Q: What is the target here, and what does the binder start from? The two sequences are these.
Target: MESLQQLFGRFLALPQESQNKLESILTEKTLQKGELWIQEGEICDKIGFIERGLMRSFYYKDKKDITISFSTKGEFISSMSSFISRMPSYESAEALEICQVIEFQYDQLMPLLIEDRHVAYLYQRILEQNYIELEEHLIFSKFKSAKERYLELMETKPYIIHKASVGQIASYLDMSLETLSRIRATI
Starting binder: GEEEILEYLRKFEELFFMGDYFKIQEQIKSITDEKDKKIFLEAILEHYDKGLSIEELIELAKEKVKENQ

In silico complex, binder last:
Amino acid sequence: MESLQQLFGRFLALPQESQNKLESILTEKTLQKGELWIQEGEICDKIGFIERGLMRSFYYKDKKDITISFSTKGEFISSMSSFISRMPSYESAEALEICQVIEFQYDQLMPLLIEDRHVAYLYQRILEQNYIELEEHLIFSKFKSAKERYLELMETKPYIIHKASVGQIASYLDMSLETLSRIRATI
Amino acid sequence: GEEEILEYLRKFEELFFMGDYFKIQEQIKSITDEKDKKIFLEAILEHYDKGLSIEELIELAKEKVKENQ
């Protein structure tokens, strides 16, 4: 495992004491392809940091699997609404390939935020980045055409084409496979 | 008939990456006989997890169609 400063330094420089406290509560986990990490209907009690691999978040609507997001190396993953509100998650999360994930449990992380202002500020930075990403995704979904959404995805996350199924990609882009096929043919 | 073909394609949505899925779909469009389409799709489903490239898998499925003509 890389040092915590190497992993999280882009968010906040942490004093060694704060790093030691975080190290004392972390757990590393290997996820196999297809393994559920968060299950719909359960309260999400963890935040993960992806060291390796690709994960997705999804939910079912009328028995149809709908991909909400893709998360990869260097990104945090959680059901933040469930983690924050302590209510059952409406989404699941799974590995799309072998993943290495650093986990922080709710019951261990929350007291540390009270004890250590640097860890609390790191958490604030994580929430700020998550908010920015949600707002950008809303703009993506509401204001960009299907073709623009496809092109943006291929530009920013090209790695998904060999790791996610065509059905998962189409649902993430909020388009039918018919539409996706037509866009690909014109490019 | 046509309902069976659609069931195969729905399974394939979850099994194949985007490029491979559309290559399979393109081959299906070139087949006019429904029995031949079924033979092709069955061959894909039976062999997709055998370590073949998509090109090898499609050629194997085409051979299965020819064997039944």

A: The target is a putative DNA-binding cyclic-nucleotide binding protein from Mariniradius, possibly only one domain of it. The binder is a 69-residue minibinder. Every structure and every binding effect discussed here comes from computation, not from an experiment.

Q: Where does the binder sit?

A: On target helices and the loop between them. The target offers a nonpolar surface that includes Ile161, Val166, Leu177 and Leu180, with the charged residues Lys163 and Arg184 nearby. From the binder, a loop brings Glu13, Phe16 and Phe17, and its second helix brings Met18, Tyr21 and Phe22. Glu13 and Phe16 also make backbone hydrogen bonds to the target's Ser165, Val166 and Gly167.

Q: The first step is Met18→Tyr, at the start of the binder's second helix. Is binding to the target preserved?

A: No, it's predicted to be much reduced, so the starting design remains the parent sequence. Met18 lies against the target's Tyr150, Ile161, Val166, Leu180 and Arg184. With Tyr18 the model finds no reliable placement, so there are no new contacts to read. Perhaps the bulkier, more polar side chain doesn't fit while its neighbors stay as they are.

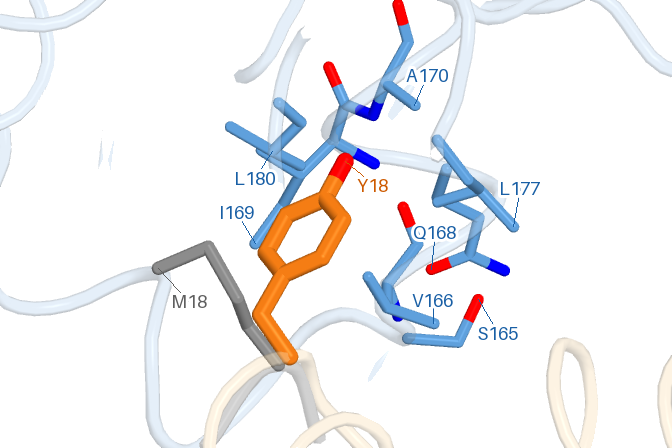
Met18→Tyr laid onto the earlier design's pose, with the old side chain gray, the new one orange and target residues, including Val166, Leu177 and Leu180, blue. Throughout, dashed lines are the polar contacts of just the one model drawn; the description keeps to bonds found in a majority of the models.

Q: Next is Phe17→Thr, in the loop just before that helix. Up, down, or flat?

A: Up, by the prediction, and Thr17 joins the parent sequence. Phe17 touches the target's His162, Lys163 and Ala164, while Thr17 keeps only His162. The gain therefore doesn't come from more contact. A likely reason is that a small, polar side chain suits this polar edge better than a large aromatic ring.

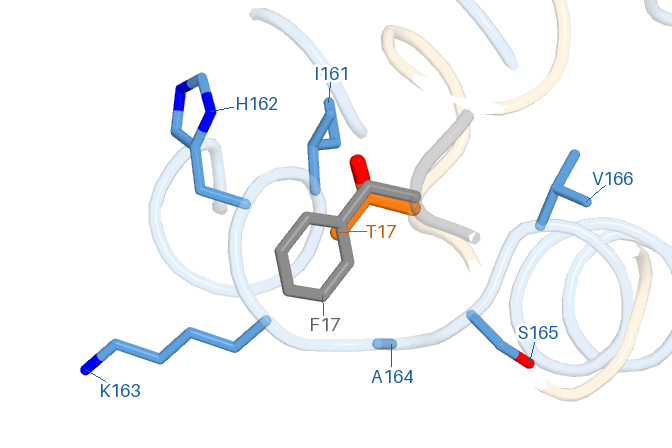
Phe17→Thr beside the target's His162, Lys163 and Ala164.

Q: Now three replacements together: Glu14→Tyr in the loop, with Met18→Tyr and Gly19→Val in the second helix. How do they compare with the parent sequence?

A: Together they probably outperform it, and all three are carried forward. Glu14 and Gly19 hardly meet the target beforehand. Tyr14 now hydrogen-bonds to the backbone of Asp65 and rests on Asp65, Gly167 and Gln168. Tyr18 hydrogen-bonds to Tyr150 and Arg184 and reaches Met154, Ile161, Ile169 and Leu180. Val19 covers Ile161 and His162.

Q: Why would Tyr18 be tolerated now?

A: The surroundings differ: Thr17, Tyr14 and Val19 are all new since it was tried alone. No variant shows which of them matters, or how the predicted gain divides among the three replacements.

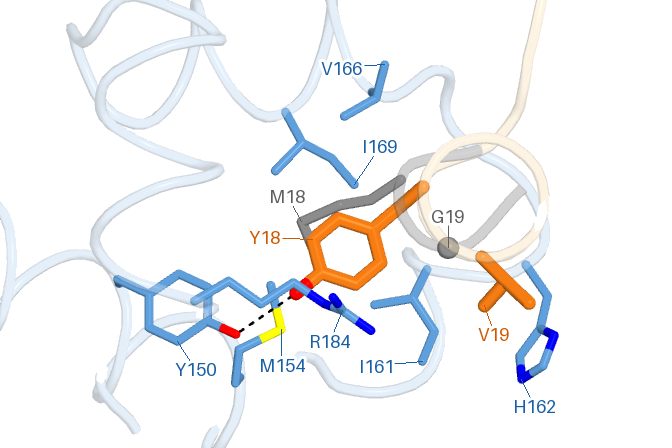
Met18→Tyr and Gly19→Val near the target's Tyr150, Met154, Ile161, His162 and Arg184.

Q: What's the binding verdict on Glu13→Gln in the loop with Phe22→Gln in the second helix?

A: Unfavorable: much weaker predicted binding, so neither is kept. Glu13 shares a backbone hydrogen bond with the target's Gly167, and Phe22 lies on Val166, Ser181 and Arg184. The double variant has no dependable pose. Exchanging an aromatic ring for a polar amide beside Val166 may be costly, but the pair doesn't separate the two effects.

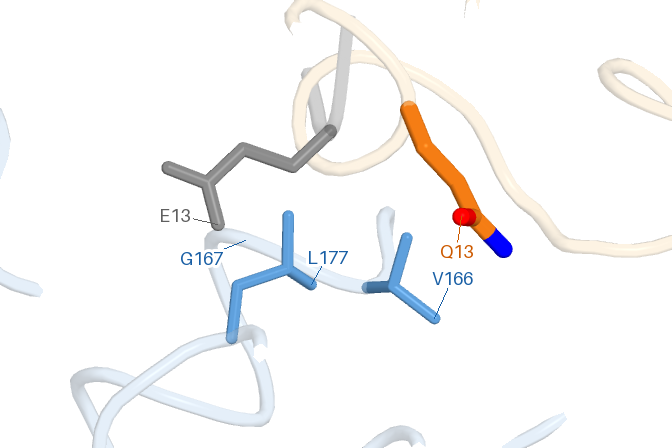
Glu13→Gln near the target's Val166, Gly167 and Leu177.

Q: Does Glu13→Asp, tried by itself, give better affinity than the parent sequence has?

A: No, about equal affinity is predicted, and Glu13 stays. Asp13 keeps the backbone hydrogen bond with Gly167 and adds one from its backbone to Ser165. Elsewhere, the binder's Arg10 forms a salt bridge with the target's Glu178 but no longer covers Leu177, and Gln25 loses its hydrogen bond to Ser181. Since the charge is unchanged and the side chain only slightly shorter, a small effect is plausible.

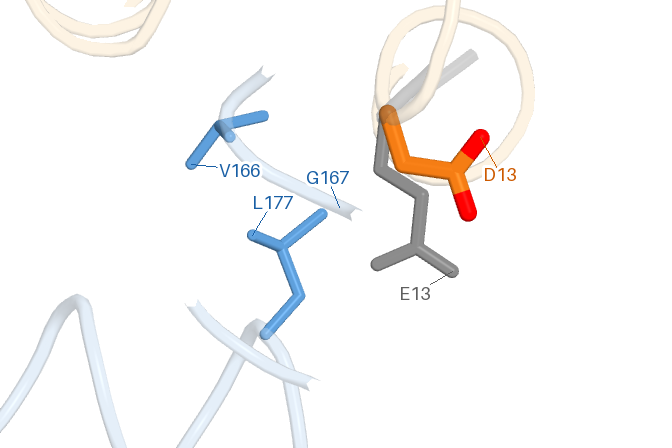
Glu13→Asp near the target's Val166, Gly167 and Leu177.

Q: Claim: Thr17→Asp plus Tyr18→Glu makes a better binder than the parent sequence. Agree or disagree?

A: Disagree; it's predicted to bind far worse, and the parent sequence is unchanged. Thr17 touches His162 and Lys163, while Tyr18 spans Tyr150, Met154, Ile161, Ile169, Leu180 and Arg184. The variant has no trustworthy pose. Glu18 would put a charge among several nonpolar target residues, a probable penalty, though the share due to Asp17 is unknown.

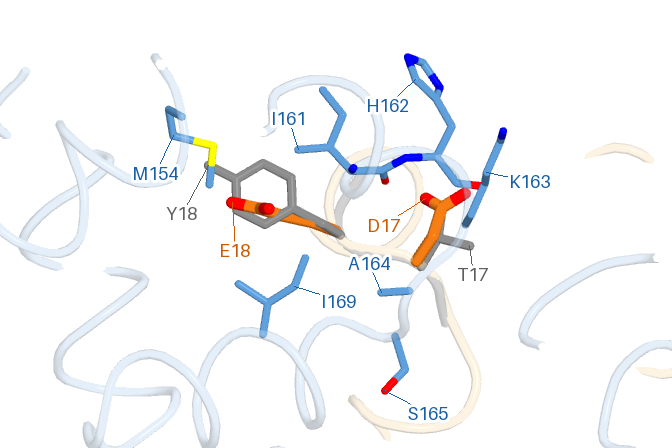
Thr17→Asp and Tyr18→Glu laid onto the earlier design's pose, near the target's Met154, Ile161, His162, Lys163 and Ile169.

Q: Glu26→Asp is a replacement in the second helix. Is binding preserved?

A: Preserved and improved, according to the prediction, so Asp26 enters the parent sequence. Glu26 has a salt bridge with the target's Arg184, and Asp26 keeps it with a shorter side chain. Tyr18 gives up its own contacts with Arg184. The contact list shows a loss and no gain, so it doesn't explain the improvement.

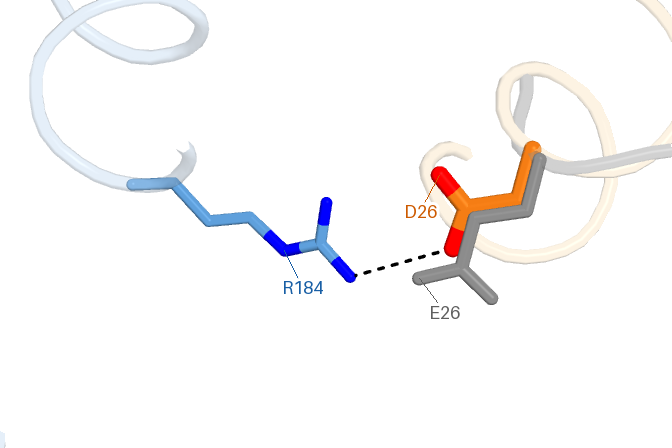
Glu26→Asp facing the target's Arg184.

Q: Up, down, or flat: Glu13→Asp again, now joined by Gln25→Glu in the second helix?

A: Up, as modelled, and both replacements are kept. Asp13 retains the backbone hydrogen bond with Gly167, and Glu25 retains the hydrogen bond to Ser181. Tyr14 loses its contacts with Asp65 and Gly167. Asp13 alone was flat in an earlier parent sequence, which hints that Glu25 or the combination matters, but Glu25 is never tested alone. The contacts themselves don't account for the gain.

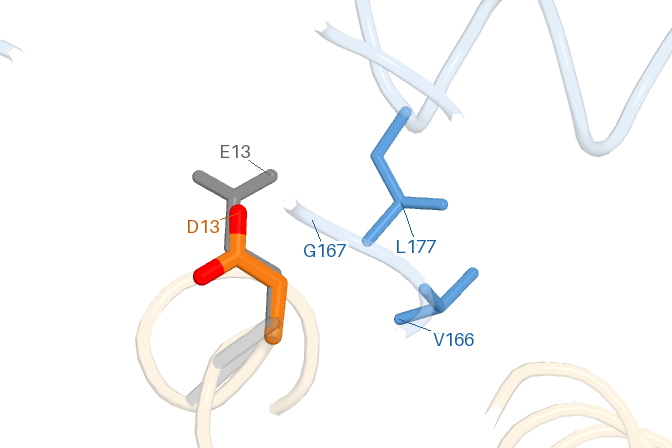
Glu13→Asp near the target's Val166, Gly167 and Leu177.

Q: Evaluate Arg10→Glu, in the first helix, together with Asp13→Pro in the loop.

A: The pair probably underperforms the parent sequence by a wide margin, and neither is carried forward. Arg10 lies on Leu177 and Glu178, whereas Glu10 has no lasting contact with the target. Pro13 actually looks well connected, with backbone hydrogen bonds to Ser165, Val166 and Gly167 and contact with Leu177. A likely problem is Glu10's negative charge near the target's Glu178, although Pro13 can't be cleared of blame.

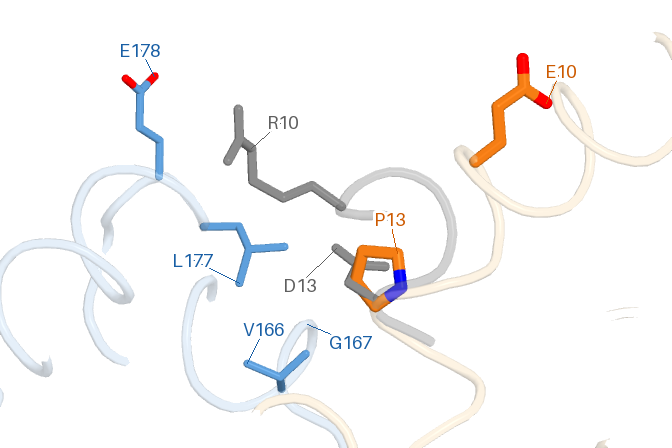
Arg10→Glu and Asp13→Pro near the target's Val166, Gly167, Leu177 and Glu178.

Q: What's the verdict on Phe22→Tyr, which adds just a hydroxyl group in the second helix?

A: Unfavorable: much weaker binding is predicted, and Phe22 stays. Yet Tyr22 keeps the contacts with Val166, Ser181 and Arg184 and gains hydrogen bonds to Ser181, both its side chain and its backbone. The contacts alone would suggest the opposite result. One possible reason is that the added polar group is poorly suited to a partly nonpolar spot.

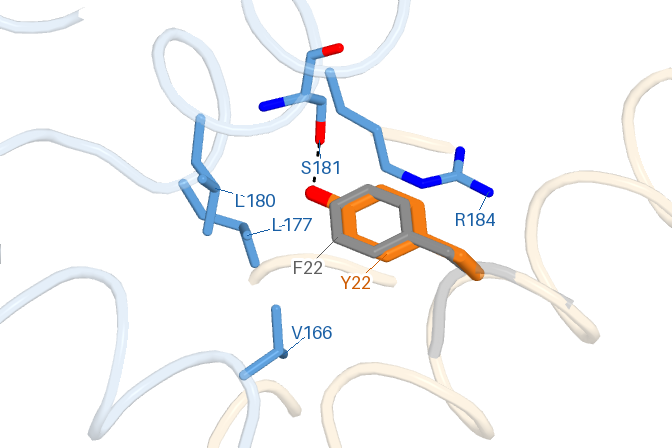
Phe22→Tyr near the target's Val166, Leu177, Leu180, Ser181 and Arg184.

Q: Does the triple replacement Tyr21→Arg, Phe22→Tyr and Glu25→Gln, all in the second helix, give better affinity?

A: No, far poorer affinity is predicted, and the parent sequence stands. Tyr21 rests on Val166 and Leu177, Phe22 on Val166, Ser181 and Arg184, and Glu25 hydrogen-bonds to Ser181. None of the three new residues has a reliable placement. Phe22→Tyr alone already does badly, so this step says little about the other two.

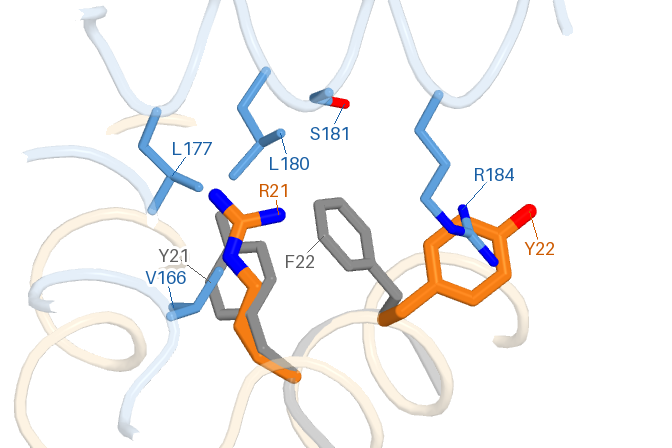
Tyr21→Arg and Phe22→Tyr laid onto the earlier design's pose, near the target's Val166, Leu177, Ser181 and Arg184.

Q: Claim: Asp13→His with Phe22→Leu is a better binder than the parent sequence. Agree?

A: Disagree; it's predicted to bind much worse, and both are dropped. His13 touches Gly167 and Leu177 but loses the backbone hydrogen bond with Gly167. Leu22 keeps only Arg184, missing Val166 and Ser181, and Phe16 loses its backbone hydrogen bond with Val166. Leucine is nonpolar but smaller than phenylalanine, so lost coverage may contribute. The two effects remain mixed.

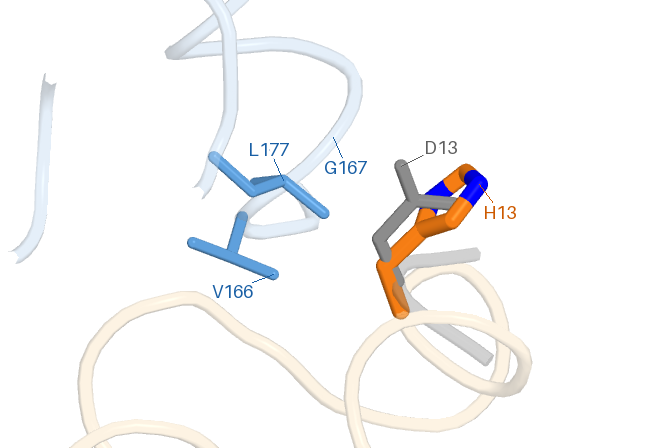
Asp13→His near the target's Val166, Gly167 and Leu177.

Q: Is binding preserved with Phe16→Lys in the loop and Tyr21→Arg in the second helix?

A: No, it's sharply reduced in the prediction, so neither is adopted. Phe16 holds a backbone hydrogen bond with Val166, and Tyr21 covers Val166 and Leu177. The variant has no dependable pose. Two positive charges replace two aromatic rings near a nonpolar patch, which is a plausible cause, but neither is isolated.

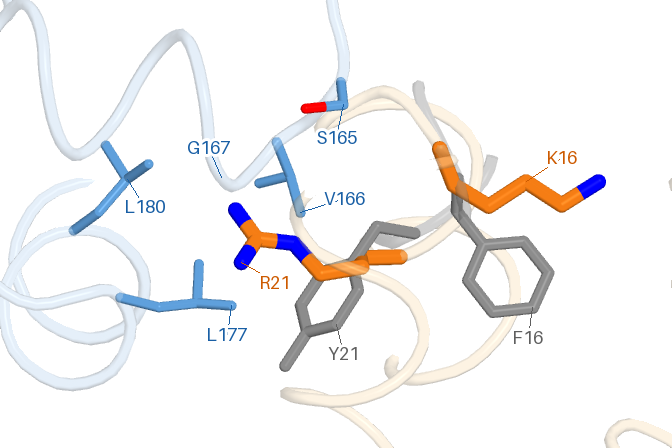
Phe16→Lys and Tyr21→Arg laid onto the earlier design's pose, near the target's Val166, Gly167, Leu177 and Leu180.

Q: Phe22→Glu places a negative charge near the target's Arg184. Up, down, or flat?

A: Down, and by a lot, as computed; Phe22 remains. Glu22 does form a salt bridge with Arg184, but it loses Val166 and Ser181. Arg10 also lets go of Leu177 and Glu178. The new charge pairing apparently doesn't repay the lost aromatic contact.

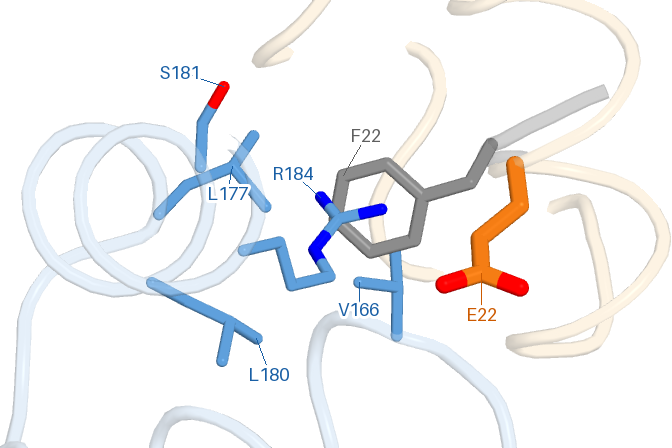
Phe22→Glu near the target's Val166, Leu180, Ser181 and Arg184.

Q: And Phe22→Arg, compared with the parent sequence?

A: It probably underperforms by a large margin, so Phe22 is retained. Arg22 touches only Arg184, and both are positively charged. Contact with Val166 and Ser181 disappears. Repulsion between like charges is a likely contributor.

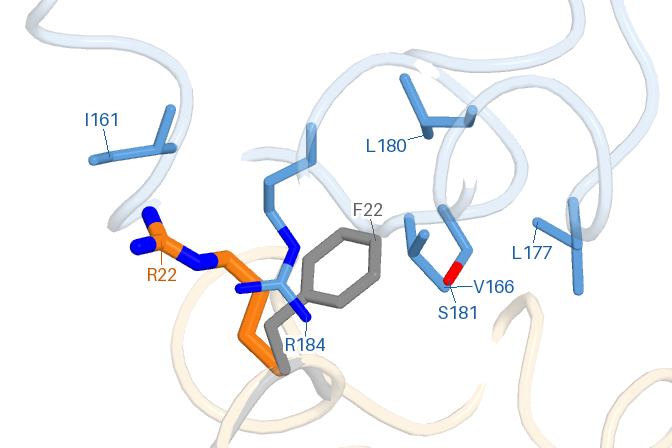
Phe22→Arg near the target's Val166, Leu177, Ser181 and Arg184.

Q: Which design stands best after all this?

A: The parent sequence that emerged from Glu13→Asp with Gln25→Glu. It is predicted to bind far better than the starting design, and it carries Asp13, Tyr14, Thr17, Tyr18, Val19, Glu25 and Asp26.
Best design: GEEEILEYLRKFDYLFTYVDYFKIEDQIKSITDEKDKKIFLEAILEHYDKGLSIEELIELAKEKVKENQ

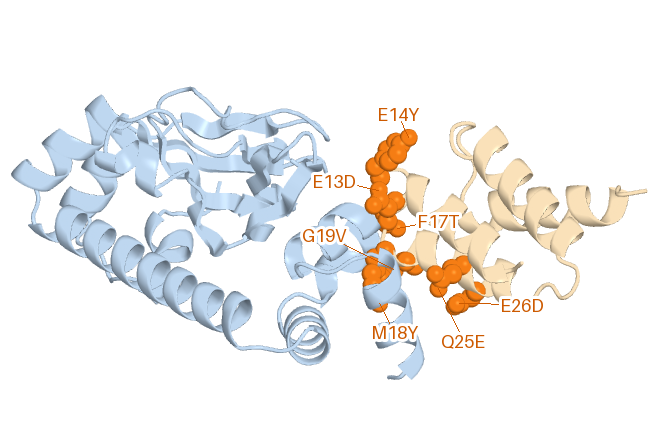
The whole complex, with the target pale blue, the binder pale orange and the side chains that differ from the start shown as orange spheres.

Q: So what does this target want from a binder?

A: The predictions favor an aromatic, mostly nonpolar center with polar and charged residues around it. Phe22 is the clearest case: tyrosine, glutamate and arginine each fail there alone, and glutamine and leucine fail in company. Tyr21 covers Val166 and Leu177, and arginine there fails twice, though never by itself.

Position 18 favors a large side chain that spans Ile161 and Leu180, but tyrosine succeeds only in the changed surroundings. Val19 adds nonpolar cover on Ile161 and His162, and small, polar Thr17 is favored over phenylalanine.

Q: And around that center?

A: The loop's backbone hydrogen bonds, from residue 13 to Gly167 and from Phe16 to Val166, look worth keeping. Position 13 accepts either acid. Arg10 suits the stretch by Leu177 and Glu178, where a negative charge is probably unwelcome. Asp26 pairs with Arg184, and Glu25 hydrogen-bonds to Ser181. The main thing to avoid is trading the central aromatic residues for charged or polar ones, even when a new hydrogen bond or salt bridge looks attractive.